Designing a nanobody against a Bacillota nucleotidyltransferase domain

This site posed a problem of mixed chemistry. Leucines and isoleucines, which favor burial, lay among acidic side chains and exposed backbone, which need hydrogen-bond partners once water is displaced. The target was a nucleotidyltransferase domain-containing protein from Bacillota, and the binder was a nanobody.

Target sequence: MSKEVVQVRILELNHILEELRSALCHIFGNKLNHIWLYGSYARGDNDEESDLDILALVDLSKNELAAYRREVSDLSSELDLQYGVLLSIKLQDTETFHRYSDSLPFFQNVIKEGISIV

Starting nanobody: QVQLQESGGGLVQAGGSLRLSCAASGSTGTIYLAGWYRQAPGKQRELVAAIMNNGLTQYANSVKGRFTISRDNAANTVYLQMNSLKPEDTAVYYCNVLLVTPGRRLNDYWGQGTQVTVSS

Structure prediction before any mutation:
Amino acid sequence: MSKEVVQVRILELNHILEELRSALCHIFGNKLNHIWLYGSYARGDNDEESDLDILALVDLSKNELAAYRREVSDLSSELDLQYGVLLSIKLQDTETFHRYSDSLPFFQNVIKEGISIV
Amino acid sequence: QVQLQESGGGLVQAGGSLRLSCAASGSTGTIYLAGWYRQAPGKQRELVAAIMNNGLTQYANSVKGRFTISRDNAANTVYLQMNSLKPEDTAVYYCNVLLVTPGRRLNDYWGQGTQVTVSS
Repeated sequence: MSKEVVQVRILELNHILEELRSALCHIFGNKLNHIWLYGSYARGDNDEESDLDILALVDLSKNELAAYRREVSDLSSELDLQYGVLLSIKLQDTETFHRYSDSLPFFQNVIKEGISIV
Repeated sequence: QVQLQESGGGLVQAGGSLRLSCAASGSTGTIYLAGWYRQAPGKQRELVAAIMNNGLTQYANSVKGRFTISRDNAANTVYLQMNSLKPEDTAVYYCNVLLVTPGRRLNDYWGQGTQVTVSS
């Protein structure tokens, strides 16, 4: 990637987040429960090499959610290519998230440090 | 309700300078990301400059070296210093601000736009 593509990352960040929100809403419809921005972008210690970390909570079972992994991976790849970002989208069923939100460090960190974009 | 108050536009000769301001009022949130967009007649709106809450800035290639984005956290205000203005900088300039509320929700706000006209 050229330096100019990396320089555009934060310039495009609002547009990337809006496009991501819109695409996830299109894929999951009323099953989309929540979208969290987490990691370095949420903490404010991001740099040019940081992943843009997204957790999508979806009101589907683990088995049903598995059917969407390819489509979401394709979305991530398309946005990565278009904007020159390192987008990482994690899908999580809402039931497991709430069940373990008090016990799993990853879920605790998302709640503590994350920024809700839906 | 949050409102963005844009100011500082106007008519200026080529080579001149202007300073745009965007003040967020009625806000209990903090600026996560702010940017200036511009739209010339018959053209698509383009992002000109952005600044994050961690101080990182970026600029469109067409304005690098001439424009500087900055912020005043105490005043919840974002600025765009525009130097060495060219006729092709003529556009309506829009402030865009993403605020993070105390509940850690990201909300997007837009200003009404301010006209910048650069005469040759």

Every structure, and the effect of every mutation, came from computational prediction rather than measurement. Numbering runs sequentially along each chain, without an antibody scheme. Mutations are always in the binder, and target residues are marked as such.

1. The first design carried N54I/R105Y. In CDR2, N54 had hydrogen-bonded to target N46 and the backbone of target G44, while R105 in CDR3 had only grazed target S116. The pair was predicted to diminish binding sharply. No reliable pose emerged. Isoleucine cannot make asparagine's side-chain hydrogen bonds, though the tyrosine may also have contributed.

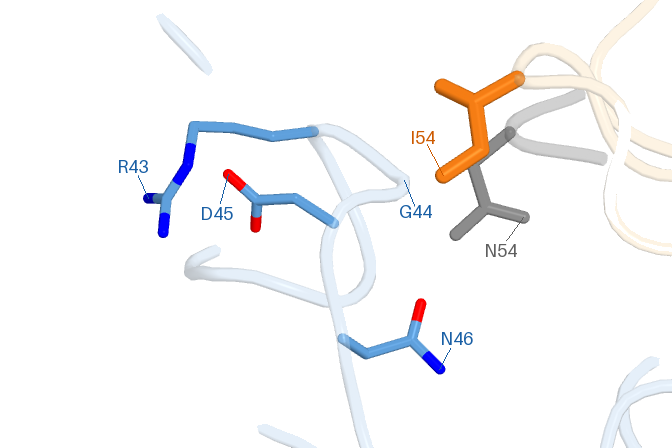
N54I beside target G44 and N46, with the old side chain gray, the new one orange and target residues blue. Throughout, dashed lines are the polar contacts of just the one model drawn; the text counts only contacts that most of the models share.

2. Next came Y32H/A50L/Y59R/L98R. Y32 in CDR1 had rested against target L13, L37 and I115 and hydrogen-bonded to the backbone of target Y41. A50 and, faintly, Y59 had touched target L11, and L98 had met target N14. Expected affinity fell steeply. With the binder's placement uncertain, no single mutation could be blamed.

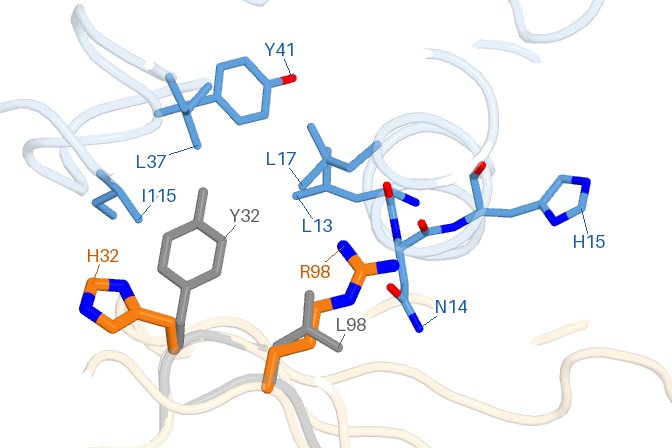
Y32H and L98R, laid onto the earlier pose, near target L13, N14, L37 and Y41.

3. Y32F/A50R removed the hydroxyl from the tyrosine facing target Y41 and replaced the alanine against target L11. This was predicted to diminish binding greatly. The complex was left undefined, perhaps through a lost hydrogen bond, a bulky charge beside leucine, or both.

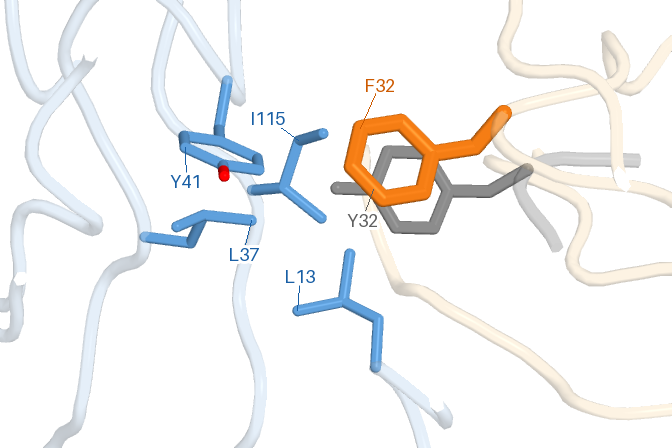
Y32F among target L13, L37, Y41 and I115.

4. Y32N changed only the tyrosine lying on target L13, L37 and I115. A large reduction in affinity was expected. No convincing arrangement remained, suggesting that a short amide could neither cover that hydrophobic patch nor reach target Y41.

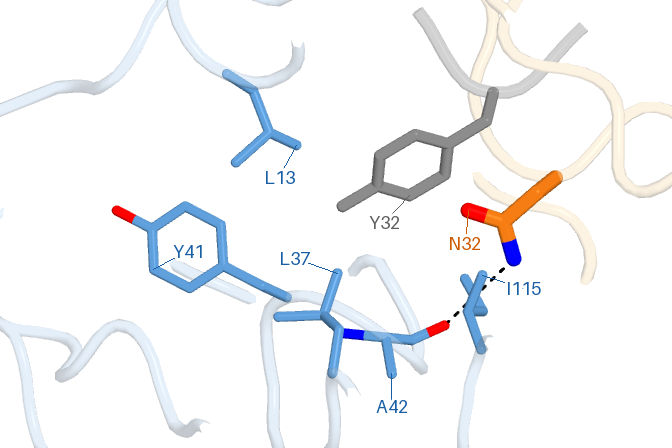
Y32N with target L13, L37, Y41 and I115.

5. In Y32F/T57P/L98F/R104N, the residues facing target L37 and N14 changed along with T57, which had brushed target I10, and R104, which had hydrogen-bonded to the backbone of target E113, G114 and S116. Predicted binding was greatly diminished. The model settled on no dependable pose, so the cause stayed open.

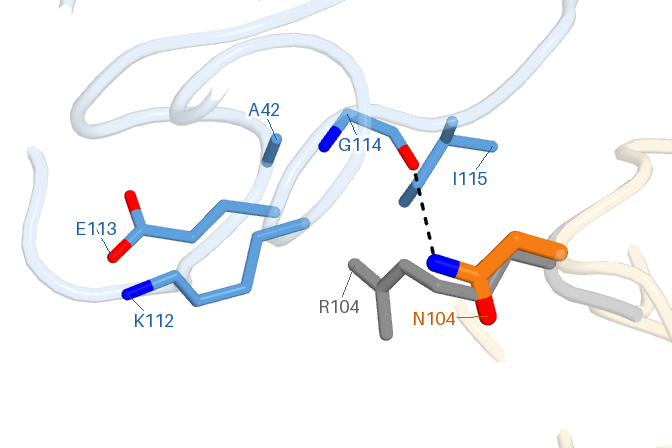
R104N near target K112, E113 and G114.

6. Y32M/Y59M replaced one tyrosine on the target's hydrophobic patch and another at the fringe of target L11. Affinity was expected to stay about the same, and the starting design was retained. M32 touched only target L37, and M59 made no lasting contact. Some neighboring contacts vanished, but new ones, from binder M52 to target Y41 and binder L56 to target E48, may have compensated.

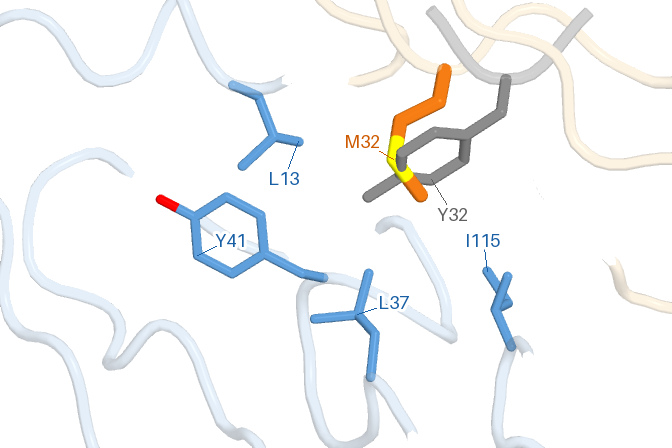
Y32M beside target L13, L37, Y41 and I115.

7. N54K/L98Y altered the asparagine bonded to the target's G44 loop and the leucine against target N14. Together they were predicted to diminish binding severely. No trustworthy complex formed. Although lysine might seem suited to an acidic loop, either larger side chain may have fitted poorly.

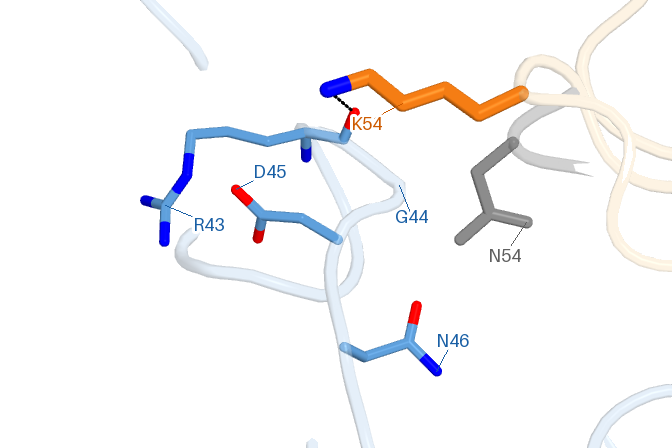
N54K at the target loop from R43 to N46.

8. With Y59E/R104Q, the tyrosine skimming target L11 and the arginine against target E113 were replaced. These mutations were predicted to boost binding, giving a new best design so far. E59 remained peripheral. Q104 hydrogen-bonded to the backbone of target I111, K112 and G114 and kept the main-chain pairing with target S116. Its amide plausibly suited this helix end, although its effect was not isolated.

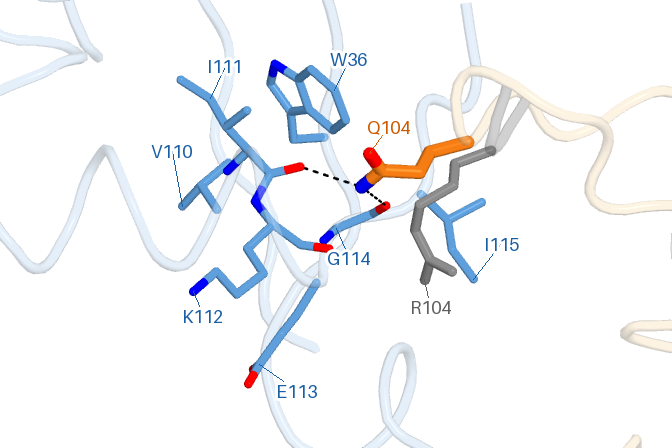
R104Q facing target I111, K112, E113 and G114.

9. On that background, D108N neutralized a CDR3 aspartate that had lightly touched target N14. It was expected to enhance affinity and was carried forward. N108 lay at the edge of target N14 and E18, while binder A50 lost a contact with target I10. Removing a negative charge near the glutamate probably eased repulsion.

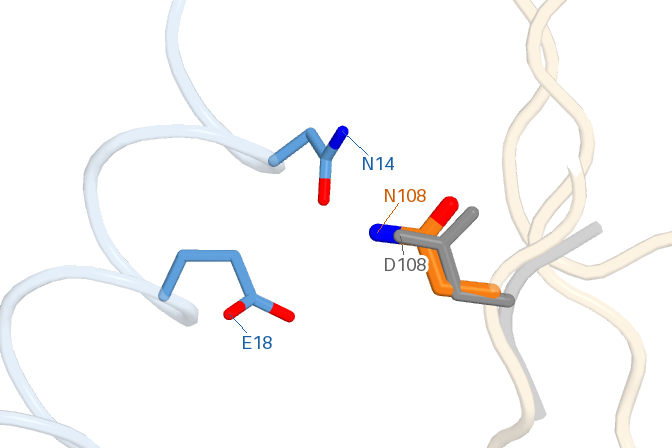
D108N near target N14 and E18.

10. M52A/N96Y shortened the methionine on target I10 and L13 and enlarged the asparagine hydrogen-bonded to target N14. The prediction was for greatly diminished binding. No firm pose was found, and either a cavity at 52 or crowding at 96 could have been responsible.

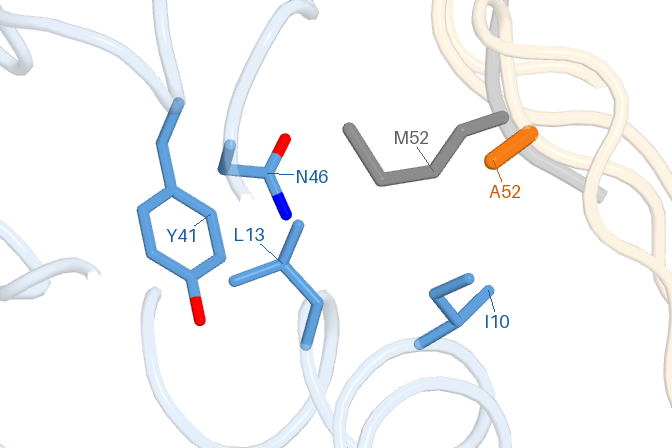
M52A with target I10, L13, Y41 and N46.

11. Y32M was then tried alone in the best design so far, where the tyrosine contacted target L37, I115 and the Y41 backbone. This time it was expected to reduce affinity. Methionine retained only target L37, and contacts from binder M52, N54 and Q58 were lost. The neutral result in design 6 may therefore have depended on Y59M or the earlier background.

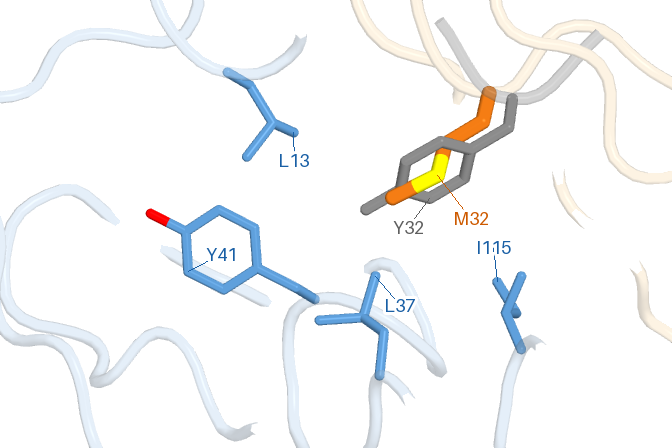
Y32M among target L13, L37, Y41 and I115.

12. Y32V put a branched side chain in place of the same tyrosine, against target L37 and I115. Binding was predicted to diminish by a wide margin. Valine made no stable target contact, and binder M52, N54 and L106 each lost packing. Reach evidently mattered here, since the longer methionine had cost less.

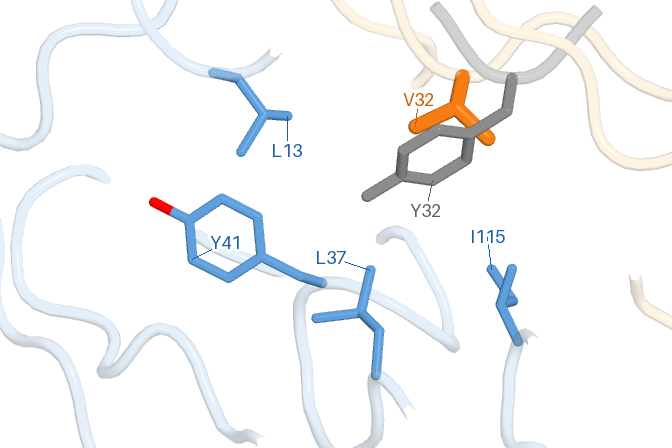
Y32V facing target L13, L37, Y41 and I115.

13. I51A/L56V/L98P/N108S changed residues on both sides of the interface. I51 had grazed target I10 and L56 had leaned on it, while L98 and N108 had lain by target N14. The combination was expected to reduce affinity drastically. Its pose was unresolved. Proline may have distorted CDR3, but that was not tested separately.

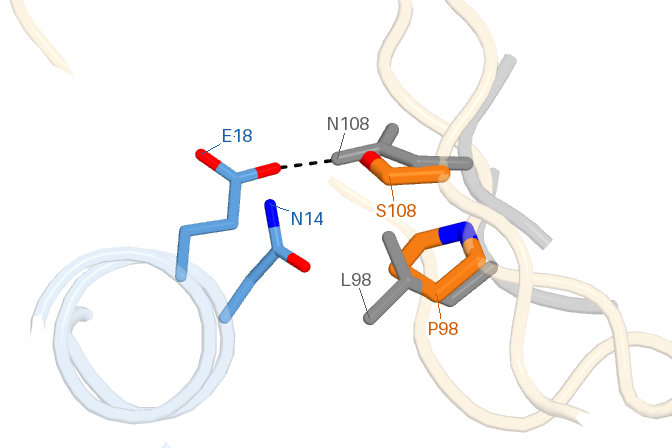
L98P and N108S beside target N14 and E18.

14. Y32F/N54A/Q58F/V100I replaced residues hydrogen-bonded to target Y41, to target G44 and N46, and to the target I10 and L11 backbone, plus a valine on target I115. A steep drop in binding was predicted. All the new side chains still packed against the target, F32 on L13, L37 and I115, but those hydrogen bonds disappeared. Hydrophobic contact apparently could not substitute for them.

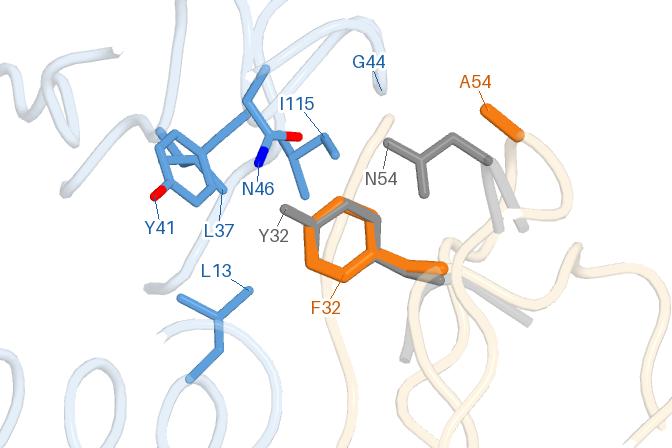
Y32F and N54A with target L37, Y41, G44 and N46.

15. In T28S/A50V/G103T/R105T, only A50, against target L11, had been in close contact, with R105 just reaching target S116. The set was predicted to boost binding and became the best design so far. V50 covered target I10 and L11, and framework L47 gained contact with target E12. The other mutated positions stayed peripheral, making valine's fuller packing the likeliest, though unproven, explanation.

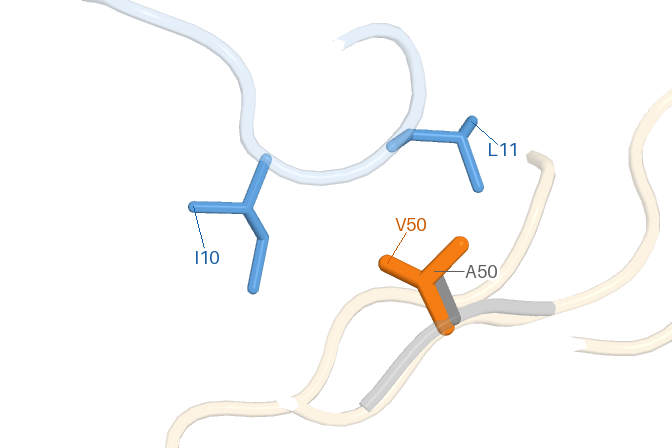
A50V against target I10 and L11.

16. N54H/N96Q exchanged the asparagines bonded to target G44 and N46 and to target N14. Affinity was expected to be much reduced. Histidine preserved the loop contacts, but Q96 merely brushed target N14. Binder N108 also lost a hydrogen bond to N14, and binder L47 left target E12. This pointed tentatively to the longer glutamine disturbing the polar network.

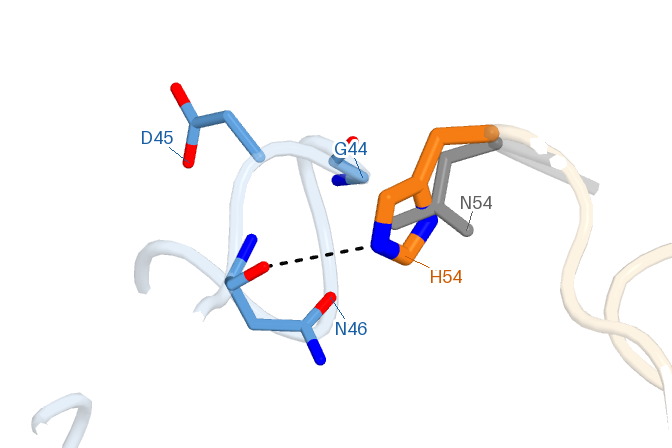
N54H beside target G44, D45 and N46.

17. V50A/M52L/L56M/Q104R changed the CDR2 residues around target I10 and the glutamine bonded to the target I111 and G114 backbone. It was predicted to diminish binding. A50 and M56 both touched target I10, but L52 no longer reached target L13 or N46. R104 traded target I111 for E113, and binder L47 lost target E12. Thinner packing or the returning arginine could have explained the decline.

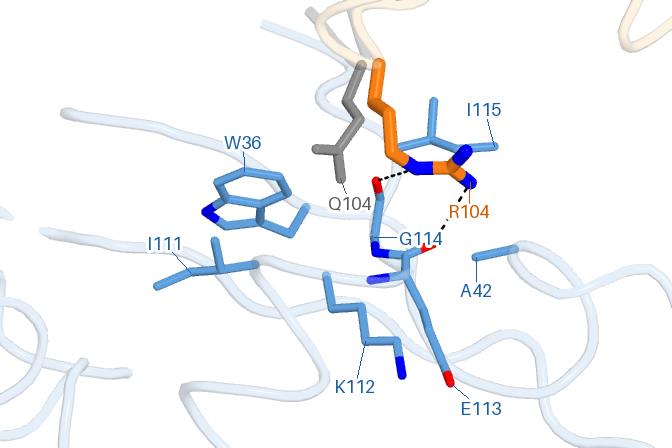
Q104R near target I111, E113 and G114.

18. L56G/L98I replaced a leucine skimming target I10 and N46 and another resting on target N14. The pair was expected to reduce affinity substantially. No credible pose remained, possibly because glycine loosened CDR2 or isoleucine's branching fitted poorly at 98.

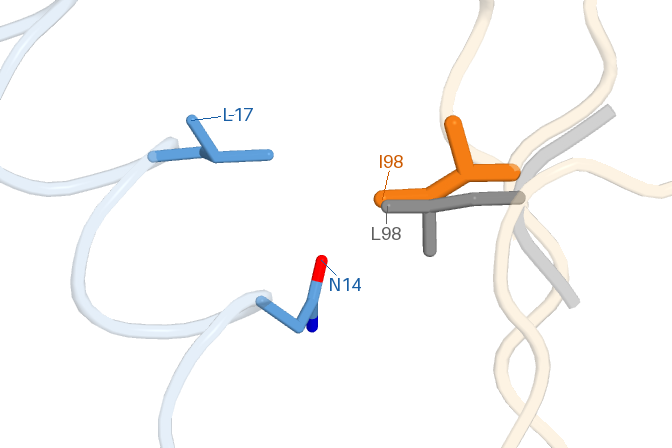
L98I near target N14 and L17.

Design 15 was the best overall, carrying T28S/A50V/Y59E/G103T/R104Q/R105T/D108N. Its interface was modelled with confidence, and it was predicted to bind far better than the start.

Final nanobody: QVQLQESGGGLVQAGGSLRLSCAASGSSGTIYLAGWYRQAPGKQRELVAVIMNNGLTQEANSVKGRFTISRDNAANTVYLQMNSLKPEDTAVYYCNVLLVTPTQTLNNYWGQGTQVTVSS

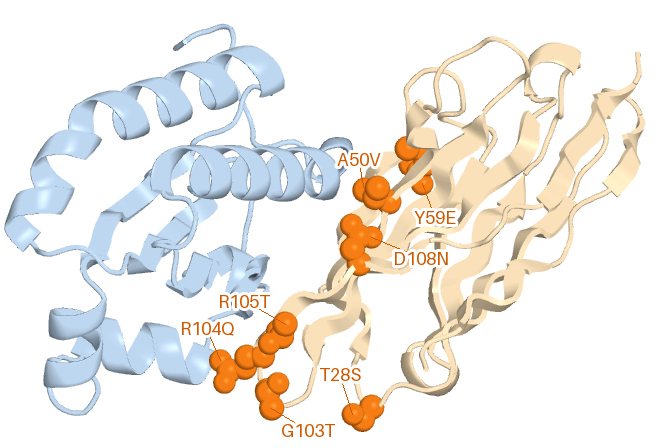
The final complex, with the target pale blue, the binder pale orange and side chains that differ from the start as orange spheres.

The predictions favored hydrophobic cover supported by well-placed hydrogen bonds. Binder position 32 was best served by tyrosine, spanning target L37 and I115 while bonding to the Y41 backbone. Binder L33, L47, V50 and M52 together covered the target's I10, L11 and L13, while binder V100 and L106 lay on target I115.

On the polar side, the favored binder placed N54 at the target's G44 loop, Q58 and Q104 against exposed backbone, and the CDR3 main chain alongside target S116. Around target N14 it used Y37, N96 and L98, with a neutral N108 also bonding to target E18.

The predictions argued most directly against short side chains at binder position 32 and a negative charge at 108. They also disfavored trading hydrogen bonds for hydrophobic contact and altering N54, N96 or L98, although those mutations were only ever tried in combination with others.